# Shaping a minibinder against the response regulator of RpoS

Our target was the response regulator of RpoS, possibly just one domain of it: MKKLVILVDDDPVFRYISSKMIEKVRPDFKIISFSQGKVALDFLRENYADEHLYYILLDINMPIMDGWKFLEAIEKIDFIKTEKVSIHIVSSSVDDSDIEKSKKYDLVQGFLHKPLSADRIKSIII

Our starting point was a minibinder of 74 residues: SPFSSLLRNGLGVMEATREDLEDIVPYLERTVARVAADLRRAEEKYGDPNHPKVVFYRRLLRDYKENLELVKQQ

The two are predicted to dock like this:
């Protein structure tokens, strides 16, 4: 069973720092990052494997395909299983309306403030 | 495969290298300073170290300092 972290975020600074933090805390996980939600979805459609566990860290505020559009699209992919894929939304700001909206998506397991810390990574990426 | 381009040097994926982010340490230093000032203002405004806004900025400052130290070690 392979464990993968998928970072979906248009901010290259966030992708760099988060990748290095995850490498340090979870060196056994493979990390794949994408600057666009559409590209991440295409990767999953082409490469999804049932024997893997996928931990998706999803930025909401992305150009072109924001995180909400990403969530709408991934929920429609029949072969993606809730026991194999978890999503944590990651944002520079968090309000109650976004948290409430996120609850309608079965794959979403939580809502996190940026930046990521080692303690938070340990709690969500098992 | 129409998606084989996803495997080549991050095409369609904007991957950053250390070289592409030469300013990341100064950026984080400025961010740490800004969040430290925000914390001081919240402490002055609310006068209670357990006020939710004070707790929020204290955690944020801690997390950005952790990020800065990680990057400096690279």
């Amino acid at each position: 069973m392979k464990k993968l972290v998928i970072l979906v975020d248009d901010d290259p600074v966030f992708r760099y720092i988060s990748s290095k933090m995850i490498e340090k805390v979870r060196p056994d996980f493979k990390i794949i990052s994408f600057s666009q939600g559409k590209v991440a979805l295409d990767f999953l459609r082409e490469n999804y494997a049932d024997e893997h566990l996928y931990y998706i860290l999803l930025d909401i505020n992305m150009p072109i395909m924001d995180g909400w559009k990403f969530l709408e699209a991934i929920e429609k992919i029949d072969f993606i299983k809730t026991e194999k894929v978890s999503i944590h939304i990651v944002s520079s700001s968090v309000d109650d309306s976004d948290i409430e909206k996120s609850k309608k998506y079965d794959l979403v397991q939580g809502f996190l403030h940026k930046p990521l810390s080692a303690d938070r990574i340990k709690s969500i990426i098992i | 495969s129409p998606f084989s381009s996803l495997l080549r040097n991050g095409l369609g994926v904007m991957e950053a290298t250390r070289e592409d982010l030469e300013d990341i340490v100064p950026y984080l230093e400025r961010t740490v300073a800004r969040v430290a000032a925000d914390l001081r203002r919240a402490e002055e405004k609310y006068g209670d170290p357990n006020h939710p806004k004070v707790v929020f900025y204290r955690r944020l400052l801690r997390d950005y300092k952790e990020n800065l130290e990680l990057v400096k070690q690279q």

The site centred on a target helix carrying V13, Y16, I17, K20 and M21, and a neighbouring stretch from H113 to A118. The binder's first helix lay against that target helix, its second spanned both features, and its long opening loop reached a target strand at S33 and F34.

Every structure and binding outcome here was predicted by computation, and none was measured. Each design was made from, and compared with, the best so far, which I'll call the template.

## 1. Y64->Q

We began in the binder's second helix with Y64->Q, and predicted binding was greatly reduced. The tyrosine had rested on target P115, and with glutamine the binder could not be placed reliably. Aromatic rings stack well against proline, so a flexible polar side chain was probably a poor substitute.

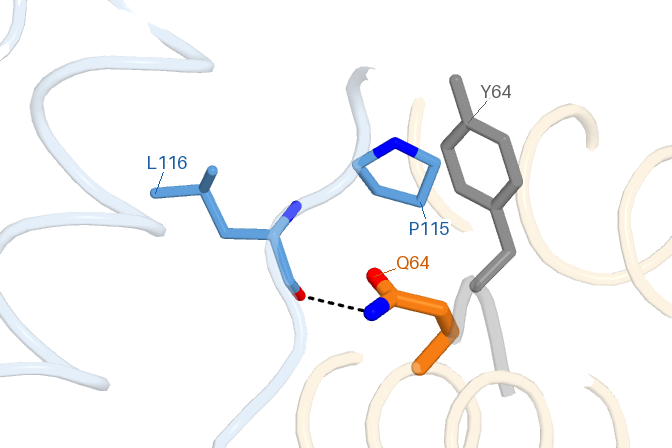
Y64->Q beside target P115 and L116, with the old side chain gray, the new one orange and target residues blue. The close-ups each come from a single predicted structure, whose polar contacts are dashed; the text goes by what most predictions agree on, which may be fewer bonds.

## 2. E15->N

With E15->N, in the opening loop, predicted binding was essentially unchanged. The glutamate's hydrogen bond to target S33 disappeared, and asparagine found no lasting partner. That bond apparently contributed little, and the template stayed as it was.

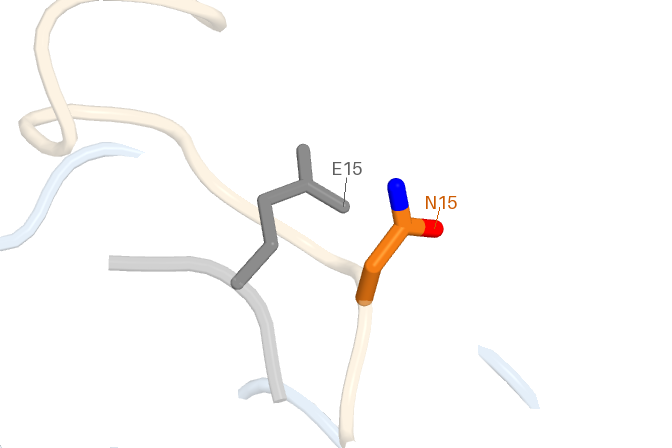
E15->N, with the old binder overlaid on the new pose and no target residue near enough to draw.

## 3. M14->L and L60->D

Pairing M14->L in the loop with L60->D in the second helix reduced predicted binding. Binder M14 had made a backbone hydrogen bond to target R15, while L60 had grazed target K114 and P115. No dependable pose emerged. A charge at a partly sheltered position may have been costly, though neither edit was tested alone.

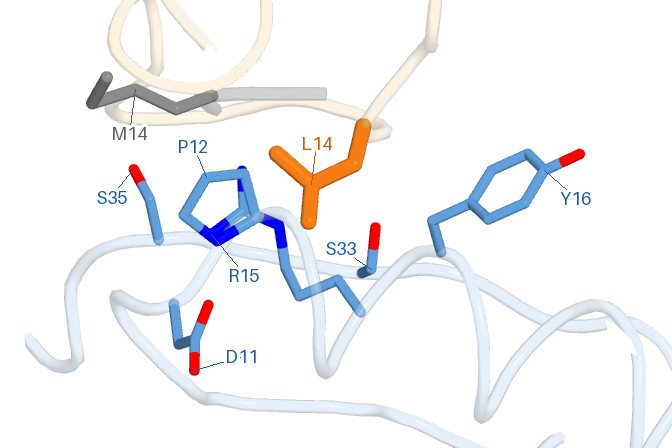
M14->L overlaid on the template's pose, with target D11, P12, R15, Y16, S33 and S35.

## 4. M14->W, A16->M, E66->M and Q74->E

Next came M14->W, A16->M, E66->M and Q74->E, and predicted binding was reduced. Some contacts appeared, including the new M16 against target P12. But W14 lost the bond to target R15, and E74 only brushed target K20, where glutamine had packed.

In the second helix, M66 gave up glutamate's packing and its hydrogen bond to the backbone of target A118, and binder N67 lost its bond to the backbone of target L116. Those losses plausibly outweighed the gains.

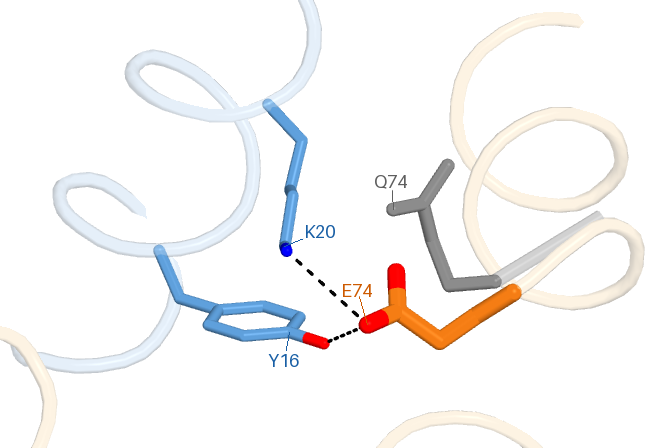
Q74->E with target Y16 and K20.

## 5. I24->M, R59->L, Y64->M and E66->V

The helix edits I24->M, R59->L, Y64->M and E66->V sharply reduced predicted binding, leaving no trustworthy pose. Removing binder R59 from beside target R120 might have eased repulsion. However, the design also replaced the isoleucine against target V13, Y16 and I17, the ring on target P115 and the glutamate bonded to target A118. Any of these could have mattered.

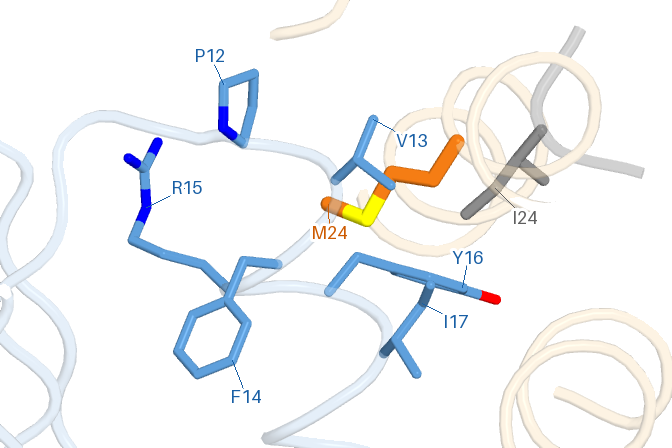
I24->M overlaid on the template's pose, with target residues P12 through I17.

## 6. F3->G, A16->M, D63->I and E66->F

Predicted binding was reduced when F3->G, A16->M, D63->I and E66->F came together, and the binder's placement became uncertain. The two loop positions had made little contact, whereas binder D63 and E66 had lain along target P115, S117 and A118. Hydrophobic replacements may have suited the polar groups of that stretch poorly.

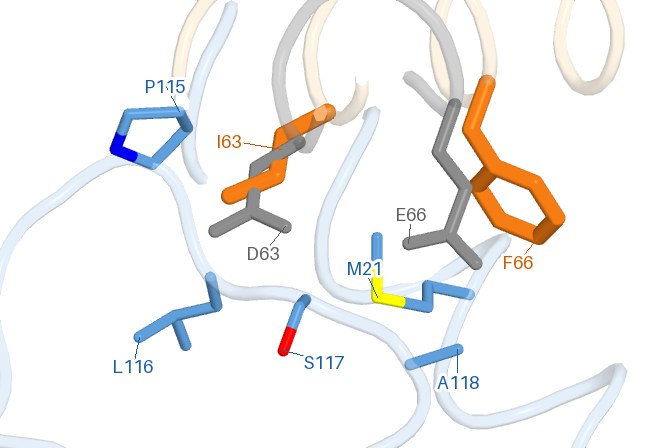
D63->I and E66->F with target M21 and P115 through A118.

## 7. L7->N and G10->P

Two loop edits, L7->N and G10->P, improved predicted binding. Neither position held a steady contact before or after, but the pose shifted, and binder L6 moved from target F43 to target P12. Proline restricts a backbone that glycine leaves flexible, so the loop may have been reshaped, although the contacts don't establish a cause. Both edits entered the template.

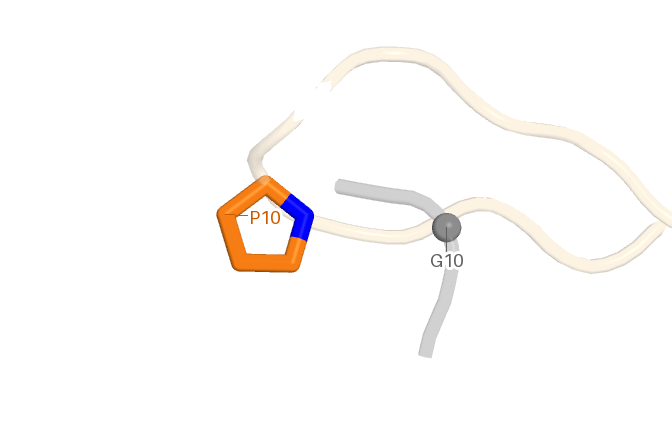
G10->P, with the old binder overlaid on the new pose and no target residue within drawing range.

## 8. L70->F

Near the end of the second helix, L70->F improved predicted binding. Leucine had touched target K20 and M21; phenylalanine kept both and reached target K24. Lysines have long hydrocarbon stems, which together with methionine probably made a good seat for the ring. The edit was carried forward, despite lost contacts that included the salt bridge from binder R62 to target D119.

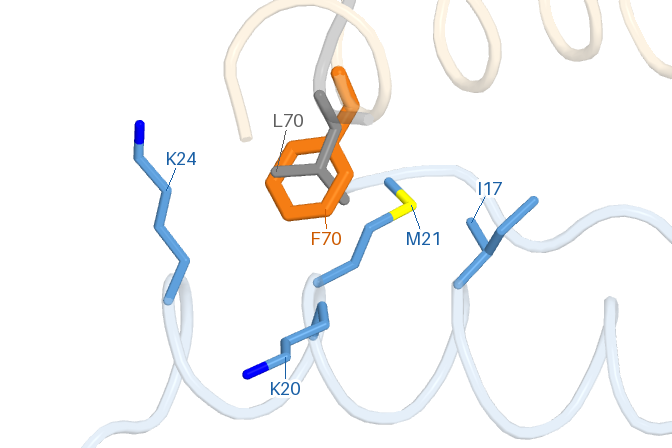
L70->F with target I17, K20, M21 and K24.

## 9. L28->P and D63->E

After L28->P and D63->E, predicted binding was greatly reduced. Binder L28 had leaned on target I17, and D63 on target P115, but now no convincing pose remained. Proline disrupting the first helix was the likelier explanation, though the two edits were not separated.

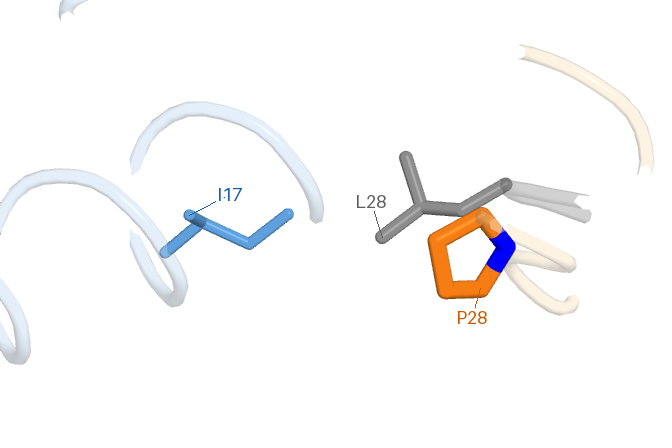
L28->P overlaid on the template's pose, beside target I17.

## 10. L60->E

On its own, L60->E strongly reduced predicted binding. Both side chains only skimmed target K114 and P115. Elsewhere, binder N67 lost its packing against target P115, while binder F56 picked up target V94. These small changes hardly explained the drop. Since aspartate here had also accompanied a reduction, this position may tolerate negative charge poorly.

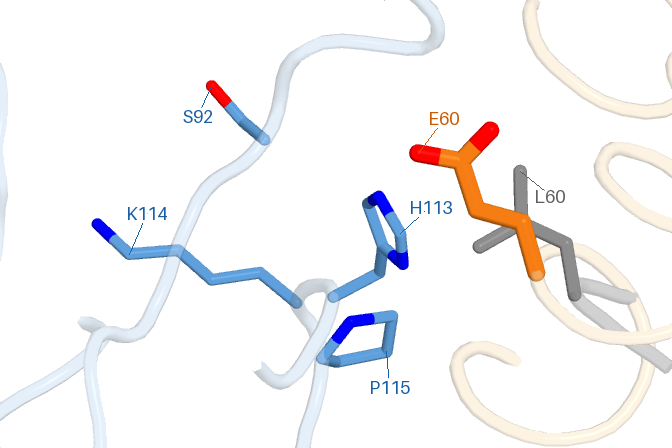
L60->E with target S92, H113, K114 and P115.

## 11. N67->Y

With N67->Y in the second helix, predicted binding was greatly reduced. Asparagine had fitted against target I17 and P115 and bonded to the backbone of target L116. Tyrosine kept all of that, adding packing with target F14 and M21 and a hydrogen bond to target S18. The contacts therefore did not explain the result; perhaps the ring was too bulky to fit without strain.

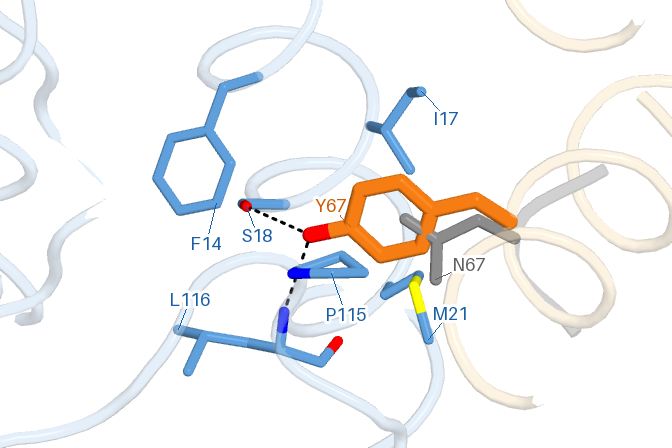
N67->Y among target F14, I17, S18, M21, P115 and L116.

## 12. V13->Y, M14->F, L21->F and F70->Y

The binder edits V13->Y, M14->F, L21->F and F70->Y left predicted binding much reduced. The pose shifted, and the new loop rings found little to hold. Binder position 21 moved from target Y16 to target P12 and V13, while Y70 kept target M21 and K24 but lost K20. Added aromatic surface was evidently not enough.

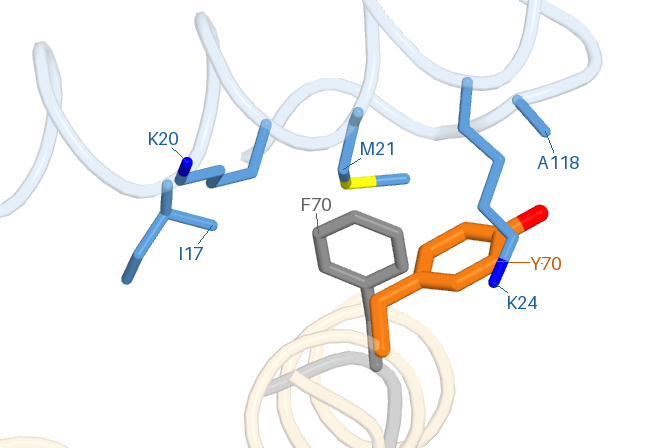
F70->Y with target I17, K20, M21, K24 and A118.

## 13. E66->F

Tested alone, E66->F reduced predicted binding. The ring settled on target M21, giving up glutamate's contact with target S117 and its bond to the A118 backbone. Binder N67 also lost its bond to target L116, as in design 4. This suggested that glutamate helped anchor the helix by accepting a backbone hydrogen bond, which phenylalanine's side chain could not replace.

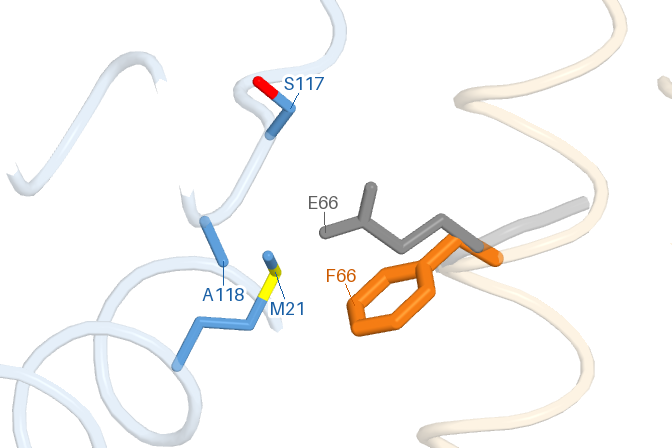
E66->F with target M21, S117 and A118.

## 14. Y27->H

In the first helix, Y27->H reduced predicted binding. Tyrosine had covered target V13, whereas histidine made no persistent contact. The smaller, more polar ring was presumably a poorer partner for valine.

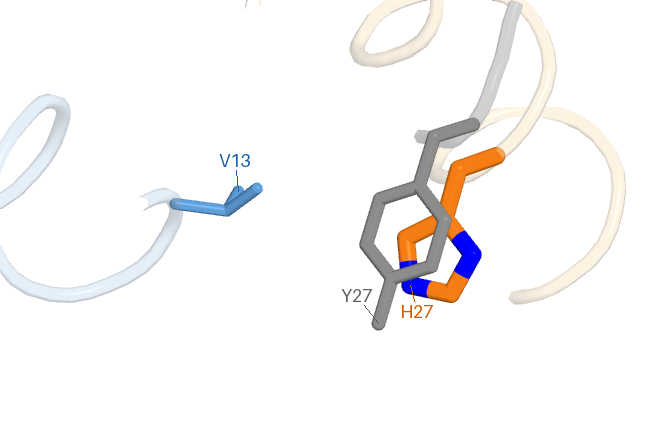
Y27->H beside target V13.

## 15. F70->K

Predicted binding was severely reduced by F70->K. The ring had sat among target K20, M21 and K24, and with lysine the binder had no reliable placement. The edit likely both removed hydrophobic packing and brought a positive charge between two others.

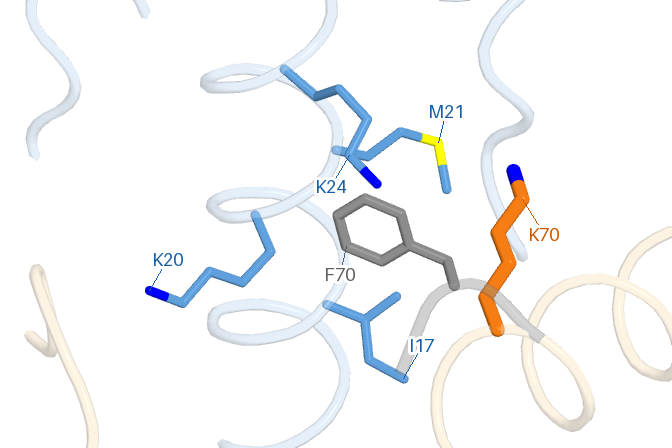
F70->K with target I17, K20, M21 and K24.

## 16. M14->E, D63->L, E66->S and F70->L

Together, M14->E, D63->L, E66->S and F70->L greatly reduced predicted binding, and no clear pose survived. Binder M14 had only grazed target R15, and D63 had rested on target P115. Losing the glutamate bonded to target A118 and the ring that reached target K24 fitted earlier patterns, but no single edit could be blamed.

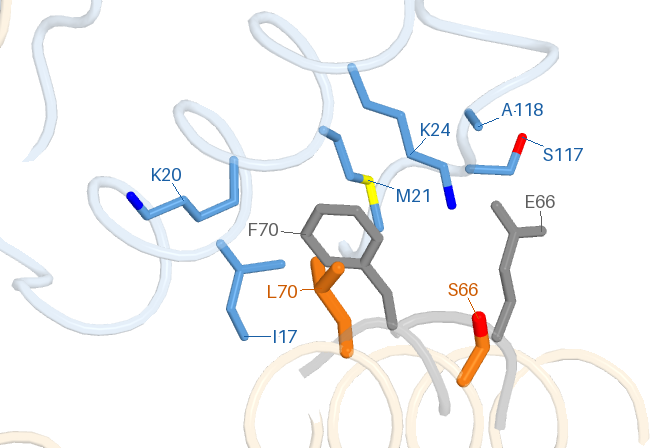
F70->L and E66->S with target I17, K20, M21, K24, S117 and A118.

## 17. N9->H, D23->E, I24->L and Y64->W

Together, N9->H, D23->E, I24->L and Y64->W improved predicted binding. Positions 9 and 23 had no steady contact before or after. L24 kept target V13 and Y16 and regained I17, a contact lost in design 8, while W64 preserved a ring against target P115. In the loop, binder P2 gained target V13 and binder F3 gained target Y16. Better hydrophobic coverage was a reasonable explanation, but the credit belonged to the set, and all four entered the template.

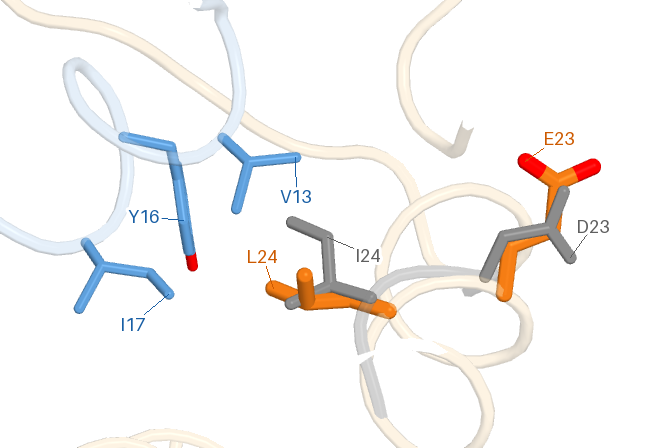
I24->L and D23->E with target V13, Y16 and I17.

## 18. V13->E, A16->I, L21->F and F70->V

With binder edits V13->E, A16->I, L21->F and F70->V, predicted binding was about unchanged. E13 lost a faint contact with target I31, I16 stayed on target Y16, and F21 only brushed that tyrosine. V70 kept target K20 and M21 but not K24.

Binder P2 and F3 lost contacts, while L6 gained target P12 and Y16, and R62 recovered its salt bridge to target D119. Gains and losses may have cancelled, and the template was retained.

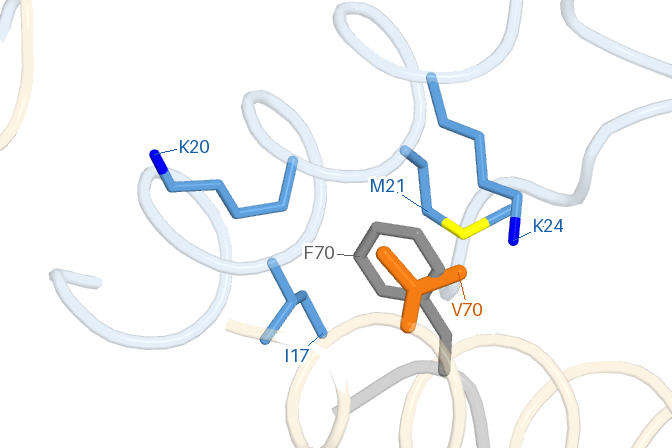
F70->V with target I17, K20, M21 and K24.

## The best design and what the target wants

Design 17 was the best overall, with predicted binding greatly improved over the start. It carried L7->N, N9->H, G10->P, D23->E, I24->L, Y64->W and L70->F.

Its sequence was: SPFSSLNRHPLGVMEATREDLEELVPYLERTVARVAADLRRAEEKYGDPNHPKVVFYRRLLRDWKENLEFVKQQ

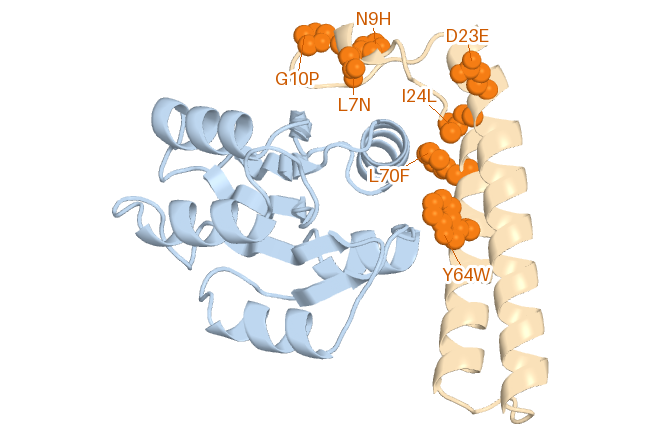
The whole final complex, with the target pale blue, the binder pale orange and side chains that differ from the start as orange spheres.

The predictions favored hydrophobic cover for target V13, Y16 and I17, supplied by binder L21, L24, Y27, L28 and V71, with help from the opening loop. They favored an aromatic ring at binder position 64, against target P115. At position 70, among target K20, M21 and K24, they favored a nonpolar side chain: phenylalanine beat leucine, though valine was tolerated alongside other edits.

Along the target backbone at L116 and A118, the preference was polar, with binder N67 and E66 providing the hydrogen bonds.

The predictions argued against an acid at binder position 60, lysine at 70, a bulky ring at 67, hydrophobic replacements at 66, histidine at 27, loss of the ring at 64 and, less certainly, proline within the first helix. Extra contacts alone did not ensure better predicted binding; the favored designs combined snug nonpolar packing with those backbone hydrogen bonds intact.